Interviewer: A lysine sits in a loop between two strands of our target, a lipoyl-binding domain-containing protein from Bacillota. The binder facing it is an antibody Fv.

The target sequence is: MIKYSENGLWIKQEDNRYTVGISPKGQDDIGDVSFVELFNQENLTIEDSFMSVEAAKAVTEFVSPLSGKVVAWHTELEDNPEMLNQVDTAVNWIYTLEEVDEAAFASLLDKDLPIVCEKKEGCEN

The starting design is: VH: QITLKESGPTLVKPTQTLTLTCTVSGFSLTNSLVNWIRQPPGKALEWLGVIWPKGRTRYNAAFMSRLTITKDNSKNQVVLTMNNMDPVDTATYYCARSRIGQFTVVFDYWGQGTLVTVSS VL: DIQMTQSPSSLSASVGDRVTITCKASQDISDRVAWYQQKPGKAPKLLIYDASTRETGVPDRFSGSGYGTDFTFTISSLQPEDIATYFCQQAIVFPLTFGQGTKLEIK

Modelled complex:
């Protein structure tokens, strides 16, 4: 089951595990990624920063949409930041949580936010 | 109320090290970026560098060899250290906040600034 | 480094006039430009970010537009309190860089 956050993340639930990555909307907002720093926390709380990113359209820190115990980090991202540009969730994932409140997950978006095209003439939806 | 305030010496001799302290209030250094920016008299603003909530820094390459930004989250302080000052470094020095979770680094709150004069 | 070339360098206008200031980036920065107002002896104040988004509390007469390399800042009806220097900032590529400013005076 996949849900989405307003800050451009996908969240995939598989049993008691919740994997987080950058959604298509998040990828469009930031553009091609050139730098990643993972914070490697053992636990996250909602709104904790977990990753710093430099990209073609953004320089930002992402904050966690869920609280929980971190059971995996995609550590290859720091050496291969372009993996975040991929659409395959097996490639663009960032971290996995356990001990997540199911009510918090249930409150996430059912659909990703629409991709708003560049603010230029001739652009559609 | 969000405030930033720069403090430190206003007169520095050439070759000396400048140390400025930015004291913040109304927000946490654990969830905001803090920048140092200067403005030489009558000239454009120059961005010096930034420090992230977790302590990562980025510096303007033009100053990188003599510039250090550090912070103490518990004291609400960000410190600029700039070695080997020269008269051309005479400027008003500002600290400024940037929000996290934004796509860009813009400066939504600024300190009042402190004029630092470098002369013998 | 991205150079921000701002024009004009100075401008004189009457109260009620529409004022337009431009900023050109030396490379594509999408919509990642900010505009600031700086009054004499004061710190800059953020007016516009992401090319067209007004910062909270900024009056409607201030607006911005543009994408890519060419950006425009407009005051739709100049007020006496708008006497200041205005400048743009590219907000995405380190080192962050500023236009040299436009000094706005009232006739």
């Amino acid at each position: 089951m996949i849900k989405y956050s307003e800050n451009g993340l996908w969240i995939k639930q598989e049993d008691n595990r919740y994997t987080v990555g950058i959604s298509p909307k998040g990828q469009d907002d930031i553009g091609d990624v050139s730098f990643v720093e993972l914070f490697n926390q053992e636990n996250l709380t909602i709104e904790d920063s977990f990753m710093s990113v430099e990209a073609a359209k953004a320089v930002t820190e992402f904050v966690s949409p869920l609280s929980g115990k971190v059971v995996a980090w995609h550590t290859e991202l720091e050496d291969n930041p372009e993996m975040l540009n991929q659409v395959d969730t097996a490639v663009n994932w960032i971290y996995t949580l356990e001990e997540v409140d199911e009510a918090a997950f249930a409150s996430l978006l059912d659909k990703d936010l629409p991709i708003v095209c560049e603010k230029k003439e001739g652009c559609e939806n | 109320q969000i405030t930033l305030k720069e403090s430190g010496p206003t007169l520095v001799k050439p070759t000396q090290t400048l140390t400025l302290t930015c004291t913040v209030s109304g927000f946490s250094l654990t969830n905001s970026l803090v920048n140092w920016i200067r403005q030489p008299p009558g000239k454009a603003l120059e961005w010096l560098g930034v420090i992230w909530p977790k302590g990562r820094t980025r510096y303007n390459a033009a100053f990188m060899s003599r510039l250090t930004i550090t912070k103490d989250n518990s004291k609400n302080q960000v410190v600029l250290t700039m070695n080997n000052m020269d008269p051309v470094d005479t400027a008003t020095y500002y600290c400024a906040r940037s929000r996290i979770g934004q796509f860009t680094v813009v400066f939504d709150y600024w300190g009042q600034g402190t004029l630092v004069t470098v002369s013998s | 480094d991205i150079q921000m070339t701002q024009s004009p360098s100075s401008l004189s206008a009457s109260v009620g006039d529409r004022v337009t200031i431009t900023c050109k980036a030396s490379q594509d920065i999408s919509d990642r430009v900010a505009w600031y107002q700086q009054k004499p002896g004061k710190a800059p104040k953020l007016l516009i970010y992401d090319a067209s988004t007004r910062e909270t509390g900024v009056p409607d007469r201030f607006s911005g537009s543009g994408y890519g390399t060419d950006f425009t800042f407009t005051i739709s009806s100049l007020q006496p309190e708008d006497i200041a220097t205005y400048f743009c900032q590219q907000a995405i590529v380190f080192p962050l860089t500023f236009g040299q400013g436009t000094k706005l005076e009232i006739k």

How should we read the comparisons?

Designer: The structures are predicted, and every verdict on binding is computed from them rather than measured. Numbering runs sequentially along each chain, with no antibody scheme, and that lysine is target K57. Each design is compared with the baseline, the best so far.

Interviewer: Take heavy-chain R56G and Q102S with light-chain R32N and F94I. Heavy-chain R56 forms salt bridges with target E37 and E54, and the others meet target T60, D29 and V59, respectively. In the model, does this tighten or loosen the complex?

Designer: It loosens the modelled complex, and no reliable pose emerges. Losing a positive charge beside two glutamates may contribute, but the changes can't be separated.

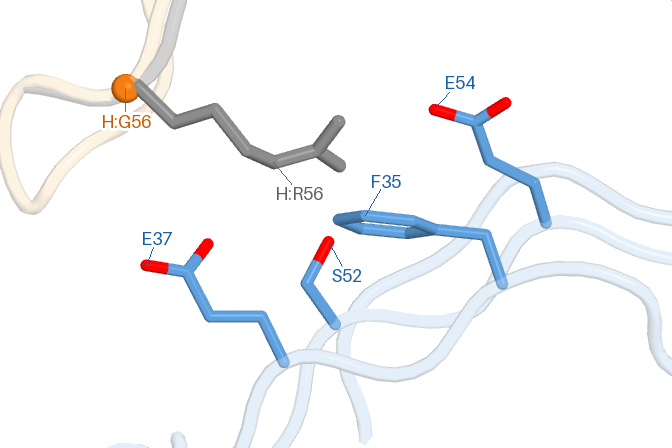
Heavy-chain R56G overlaid on the baseline pose, with the old side chain gray, the new residue orange, and target F35, E37, S52 and E54 blue. The close-ups each come from a single predicted structure, whose polar contacts are dashed; the discussion ignores those that don't recur across predictions.

Interviewer: Consider heavy-chain K54F, G101Q and T104F with light-chain I92W. The lysine rests on target F39 and the isoleucine on target K57 and A58, while the other two graze the surface. Tell me if this compromises binding.

Designer: Yes, predicted binding is compromised. The placement is uncertain, but every replacement is bulkier, so crowding is plausible.

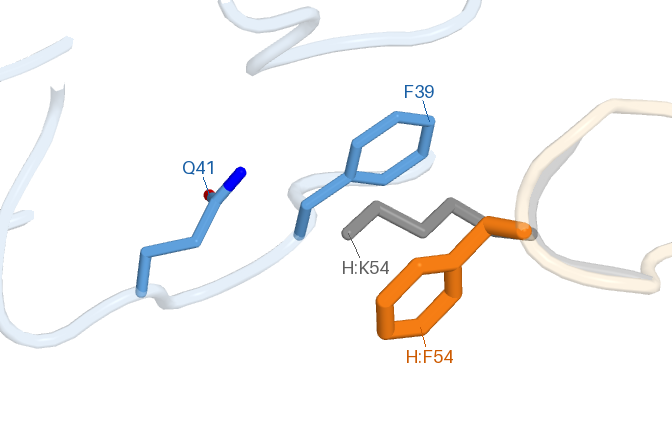
Heavy-chain K54F overlaid on the baseline pose, near target F39 and Q41.

Interviewer: Heavy-chain F103 lies against target D29, I30 and A58, with a backbone hydrogen bond to target V59. Does F103M reduce affinity?

Designer: Yes, it reduces predicted affinity and leaves the pose unresolved. In this setting, flexible methionine may fill the patch less well than a rigid ring.

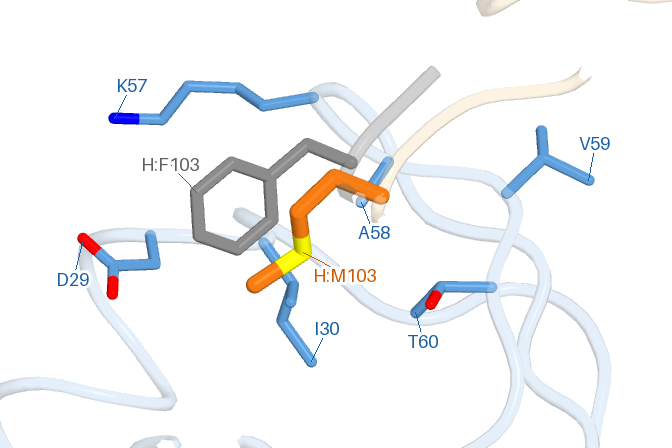
Heavy-chain F103M with target D29, I30 and K57 through T60.

Interviewer: Light-chain R32 hydrogen-bonds to the backbone of target D29 and K57. Is R32F predicted to strengthen or weaken binding?

Designer: It is predicted to weaken it. There is no dependable structure to inspect, but phenylalanine's side chain cannot donate those bonds, which probably matters.

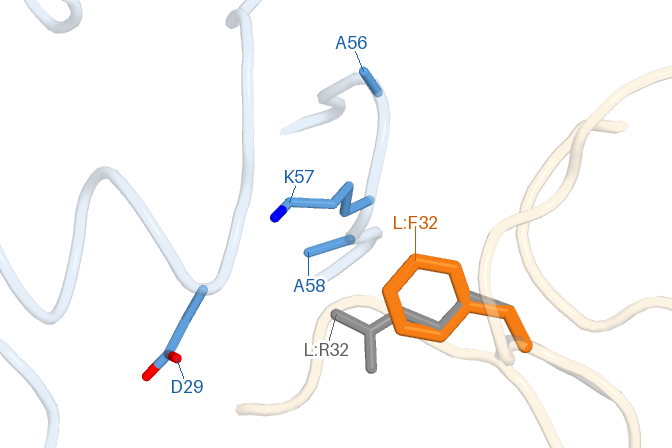
Light-chain R32F overlaid on the baseline pose, near target D29, A56, K57 and A58.

Interviewer: Now combine heavy-chain P53L and F103N with light-chain S30P and R32L. The original proline touches target E61, the serine skims target K57, and the phenylalanine and arginine both reach target D29. Is the interaction likely to be reinforced?

Designer: No, it is likely undermined, with no clear pose. Removing both the ring and the hydrogen-bond donor near target D29 is one possible cause.

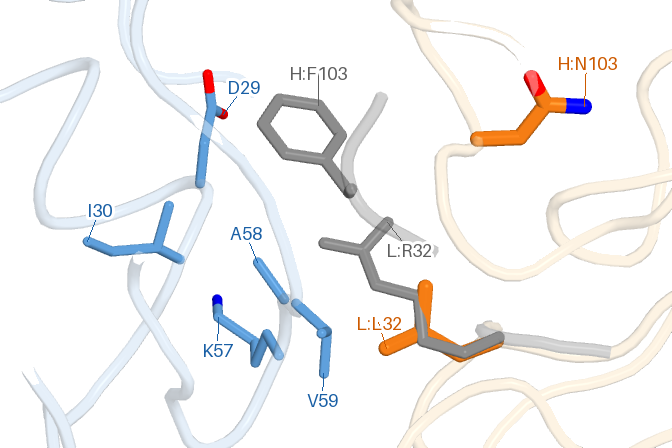
Heavy-chain F103N and light-chain R32L overlaid on the baseline pose, near target D29, I30 and K57 through V59.

Interviewer: Heavy-chain R56 and R58 both pair with target E54, while heavy-chain T104 and light-chain S30 make only glancing contact. Evaluate heavy-chain R56I, R58K and T104M with light-chain S30N.

Designer: Computed affinity decreases, so the starting design remains the baseline. The new contacts are uncertain. Lysine keeps a charge but isoleucine doesn't, which may suit this acidic patch poorly.

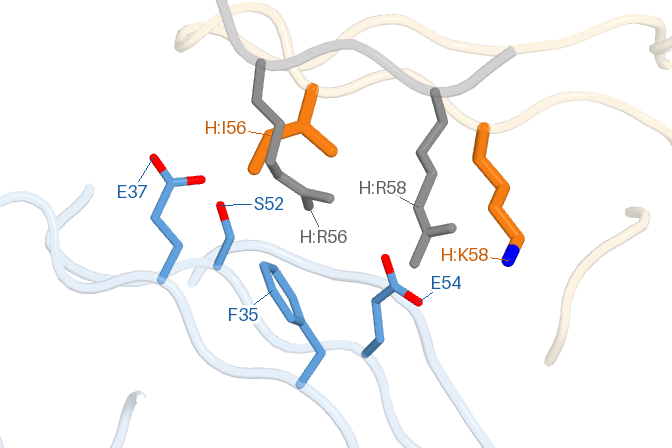
Heavy-chain R56I and R58K with target F35, E37, S52 and E54.

Interviewer: Heavy-chain Q102, in CDR-H3, has a backbone hydrogen bond with target T60. Does Q102N tighten or loosen the modelled complex?

Designer: It tightens the modelled complex greatly and becomes the baseline. The shorter asparagine hardly reaches target T60, but the pose shifts. Heavy-chain W52 and P53 leave target E61, and the tryptophan settles on target F35 and E37. Heavy-chain K54 moves from target F39 to E37. The gain may come from that rearrangement, since the asparagine's own contacts don't explain it.

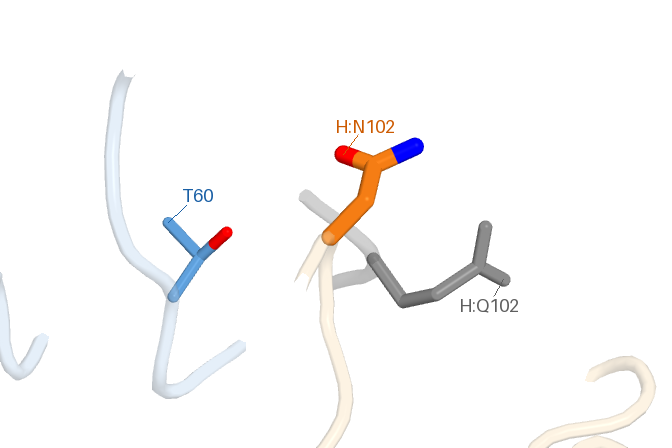
Heavy-chain Q102N with target T60.

Interviewer: In this pose, heavy-chain F103 still covers target D29, I30 and A58, with a backbone hydrogen bond to target T60. Does F103M compromise binding here?

Designer: Yes, predicted binding is severely compromised, and the model cannot place the antibody reliably. This baseline also seems to depend on the ring's packing.

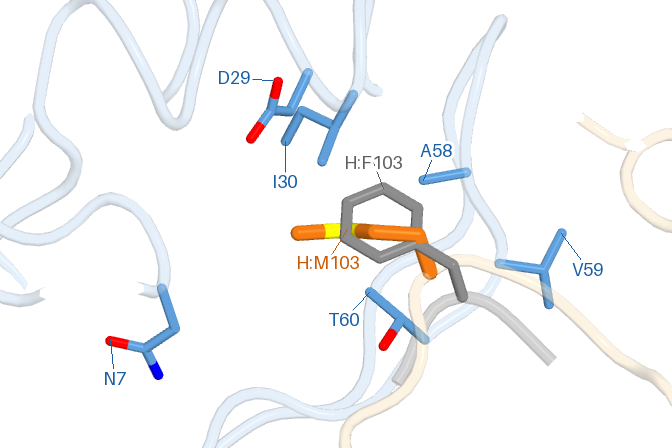
Heavy-chain F103M with target N7, D29, I30 and A58 through T60.

Interviewer: Take heavy-chain R56H, N102Q, F103M and F107L together. The arginine now lies on target F35 and pairs with target E78, and the asparagine skims target T60. Heavy-chain F103 covers the same patch, while F107 has no consistent target contact. Does this reduce affinity?

Designer: No, it raises predicted affinity, and all four changes carry forward. The histidine keeps target F35 and hydrogen-bonds to target E54, the glutamine meets target V63, and the methionine rests on target D29 and A58. Heavy-chain P53 gains contact with target E37, and heavy-chain T104 bonds backbone to backbone with target V59, though heavy-chain W52 and R58 lose some packing. Methionine's effect apparently depends on its surroundings, and no single change can take the credit.

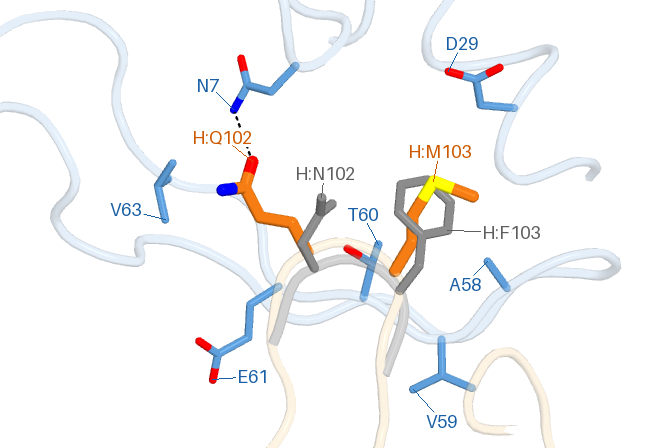
Heavy-chain F103M and N102Q with target N7, D29, A58 through E61, and V63.

Interviewer: Heavy-chain P53, in CDR-H2, now sits against target E37. Is P53R predicted to strengthen or weaken binding?

Designer: It is predicted to strengthen it, giving a new baseline. Arginine forms salt bridges with target E37 and E61, a hydrogen bond with target S52 and a backbone hydrogen bond with target E37. It also lies along target F39, and heavy-chain W52 regains target E37. A long, positive side chain probably suits this spot because it can span both glutamates.

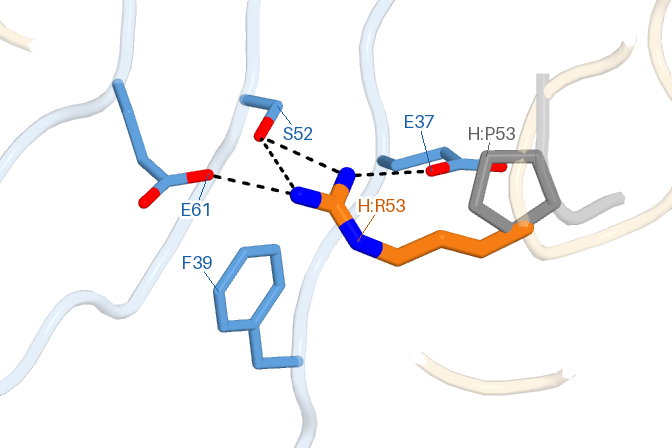
Heavy-chain P53R with target E37, F39, S52 and E61.

Interviewer: Heavy-chain Q102 now only brushes target N7, T60 and E61. Is Q102E likely to reinforce the interaction?

Designer: No, it is likely left about as it is, and the baseline keeps glutamine. Glutamate just grazes target T60 and E61, perhaps too lightly for its charge to matter.

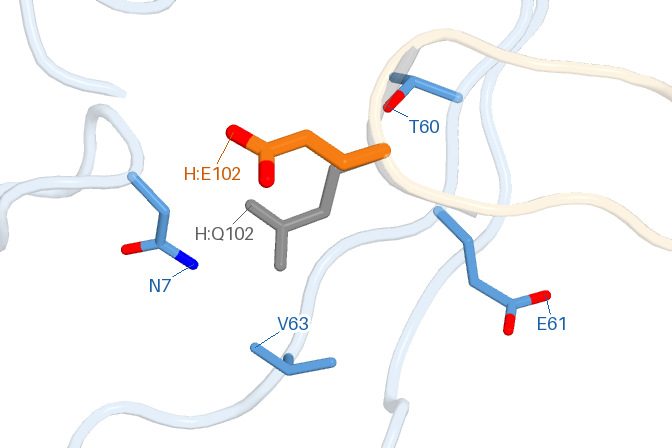
Heavy-chain Q102E with target N7, T60, E61 and V63.

Interviewer: Evaluate heavy-chain R53P and Q102L with light-chain V93L and F94L. The arginine bridges target E37 and E61, and the glutamine is peripheral. The valine touches target K57 and A58, and the phenylalanine target E54 and V59.

Designer: Computed affinity falls sharply. Proline keeps only its packing against target E37. Light-chain L94 holds target V59 but loses target E54, while the other leucines roughly preserve the old contacts. The lost salt bridges and reduced packing are the likeliest causes.

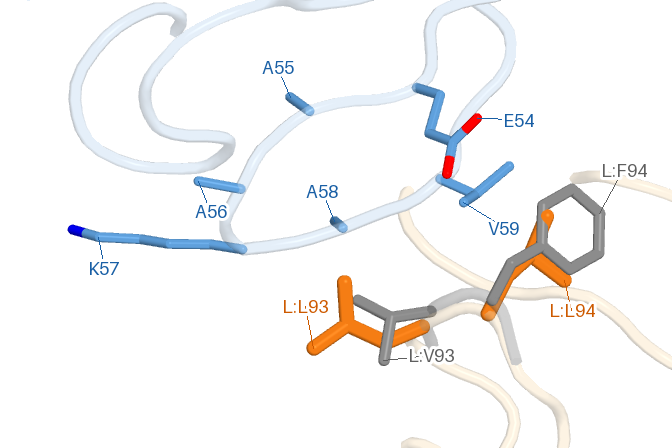
Light-chain V93L and F94L with target E54 through V59.

Interviewer: Consider heavy-chain W52M, G101H and Q102K with light-chain V93G. The tryptophan spans target F35, E37, S52 and V59, and the glycine makes backbone hydrogen bonds with target T60 and E61. The glutamine and valine sit as before. Does the modelled complex tighten or loosen?

Designer: It loosens greatly in the model, leaving no trustworthy pose. Methionine may be too narrow to replace the ring, and histidine may crowd the close backbone approach, but neither is isolated.

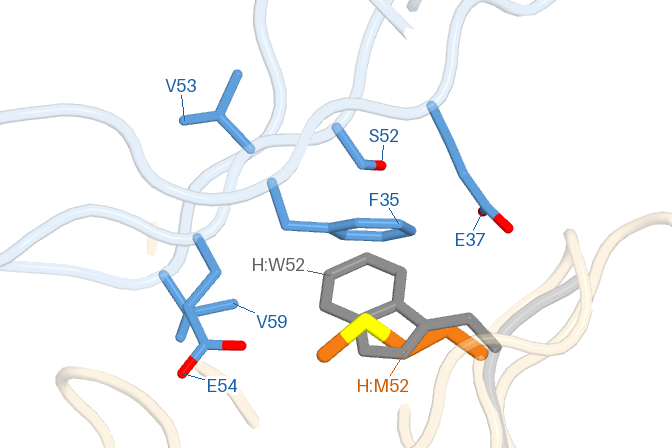
Heavy-chain W52M overlaid on the baseline pose, near target F35, E37, S52 through E54, and V59.

Interviewer: Heavy-chain H56 rests on target F35, while heavy-chain I100, G101 and T104 line the target strand from V59 to E61. Tell me if H56M, I100K, G101Y and T104Y compromise binding.

Designer: Yes, predicted binding suffers badly. The geometry is unresolved, but two large tyrosines and a charge replacing a hydrophobic contact could disrupt the loop's fit along that strand.

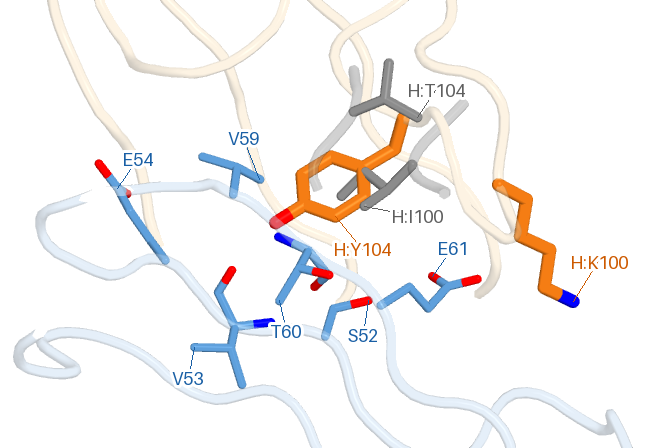
Heavy-chain T104Y and I100K overlaid on the baseline pose, near target S52 through E54 and V59 through E61.

Interviewer: Take heavy-chain R53N, R58L and M103I with light-chain I92V. The arginines pair with target E37, E61 and E54, and the methionine touches target D29 and A58. Light-chain I92 meets target A58 and the backbone of target V59. Does this reduce affinity?

Designer: Yes, predicted affinity drops steeply, and no convincing pose remains. Removing both positive charges from an acidic surface is a reasonable explanation, though the other changes may contribute.

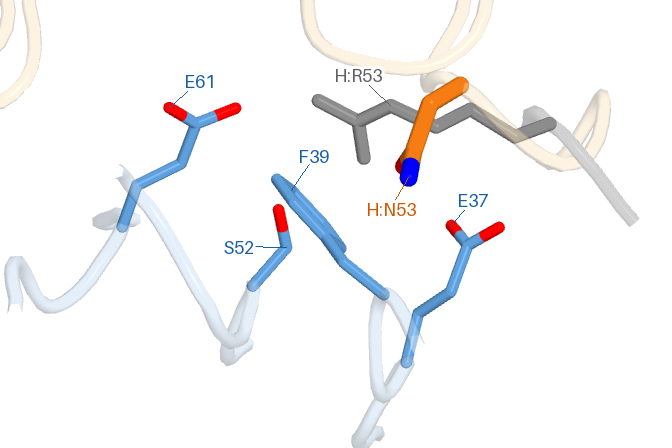
Heavy-chain R53N with target E37, F39, S52 and E61.

Interviewer: Which design is best overall?

Designer: The one carrying heavy-chain P53R, R56H, F103M and F107L, with heavy-chain Q102 restored and the light chain unchanged. It is predicted to bind far better than the start, with a confidently modelled interface.

Its sequence is: VH: QITLKESGPTLVKPTQTLTLTCTVSGFSLTNSLVNWIRQPPGKALEWLGVIWRKGHTRYNAAFMSRLTITKDNSKNQVVLTMNNMDPVDTATYYCARSRIGQMTVVLDYWGQGTLVTVSS VL: DIQMTQSPSSLSASVGDRVTITCKASQDISDRVAWYQQKPGKAPKLLIYDASTRETGVPDRFSGSGYGTDFTFTISSLQPEDIATYFCQQAIVFPLTFGQGTKLEIK

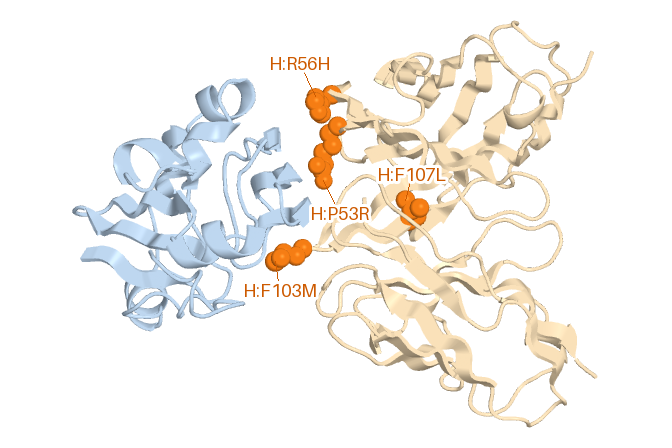
The whole final complex, with the target pale blue, the binder pale orange and side chains that differ from the start as orange spheres.

Interviewer: What does this target want from a binder?

Designer: The predictions favor positive side chains facing its glutamates: heavy-chain R53 for target E37 and E61, heavy-chain K54 for target E78, and heavy-chain R58 for target E54. Of those, only the first is supported by a single change. They also favor rings, with heavy-chain W52 and H56 on target F35, and light-chain F94 on target E54 and V59.

Along target K57 to E61, they favor a close fit. Heavy-chain G101 and T104 supply backbone hydrogen bonds, while heavy-chain I100 and V105 and light-chain I92 and V93 supply hydrophobic packing. Heavy-chain positions 102 and 103 depend on context: asparagine at the first helps the starting design, and methionine at the second fares well only alongside other changes.

The predictions argue against stripping the CDR-H2 charges, replacing light-chain R32 with a hydrophobic residue, or crowding CDR-H3 with bulky side chains, although much of that evidence comes from combined changes.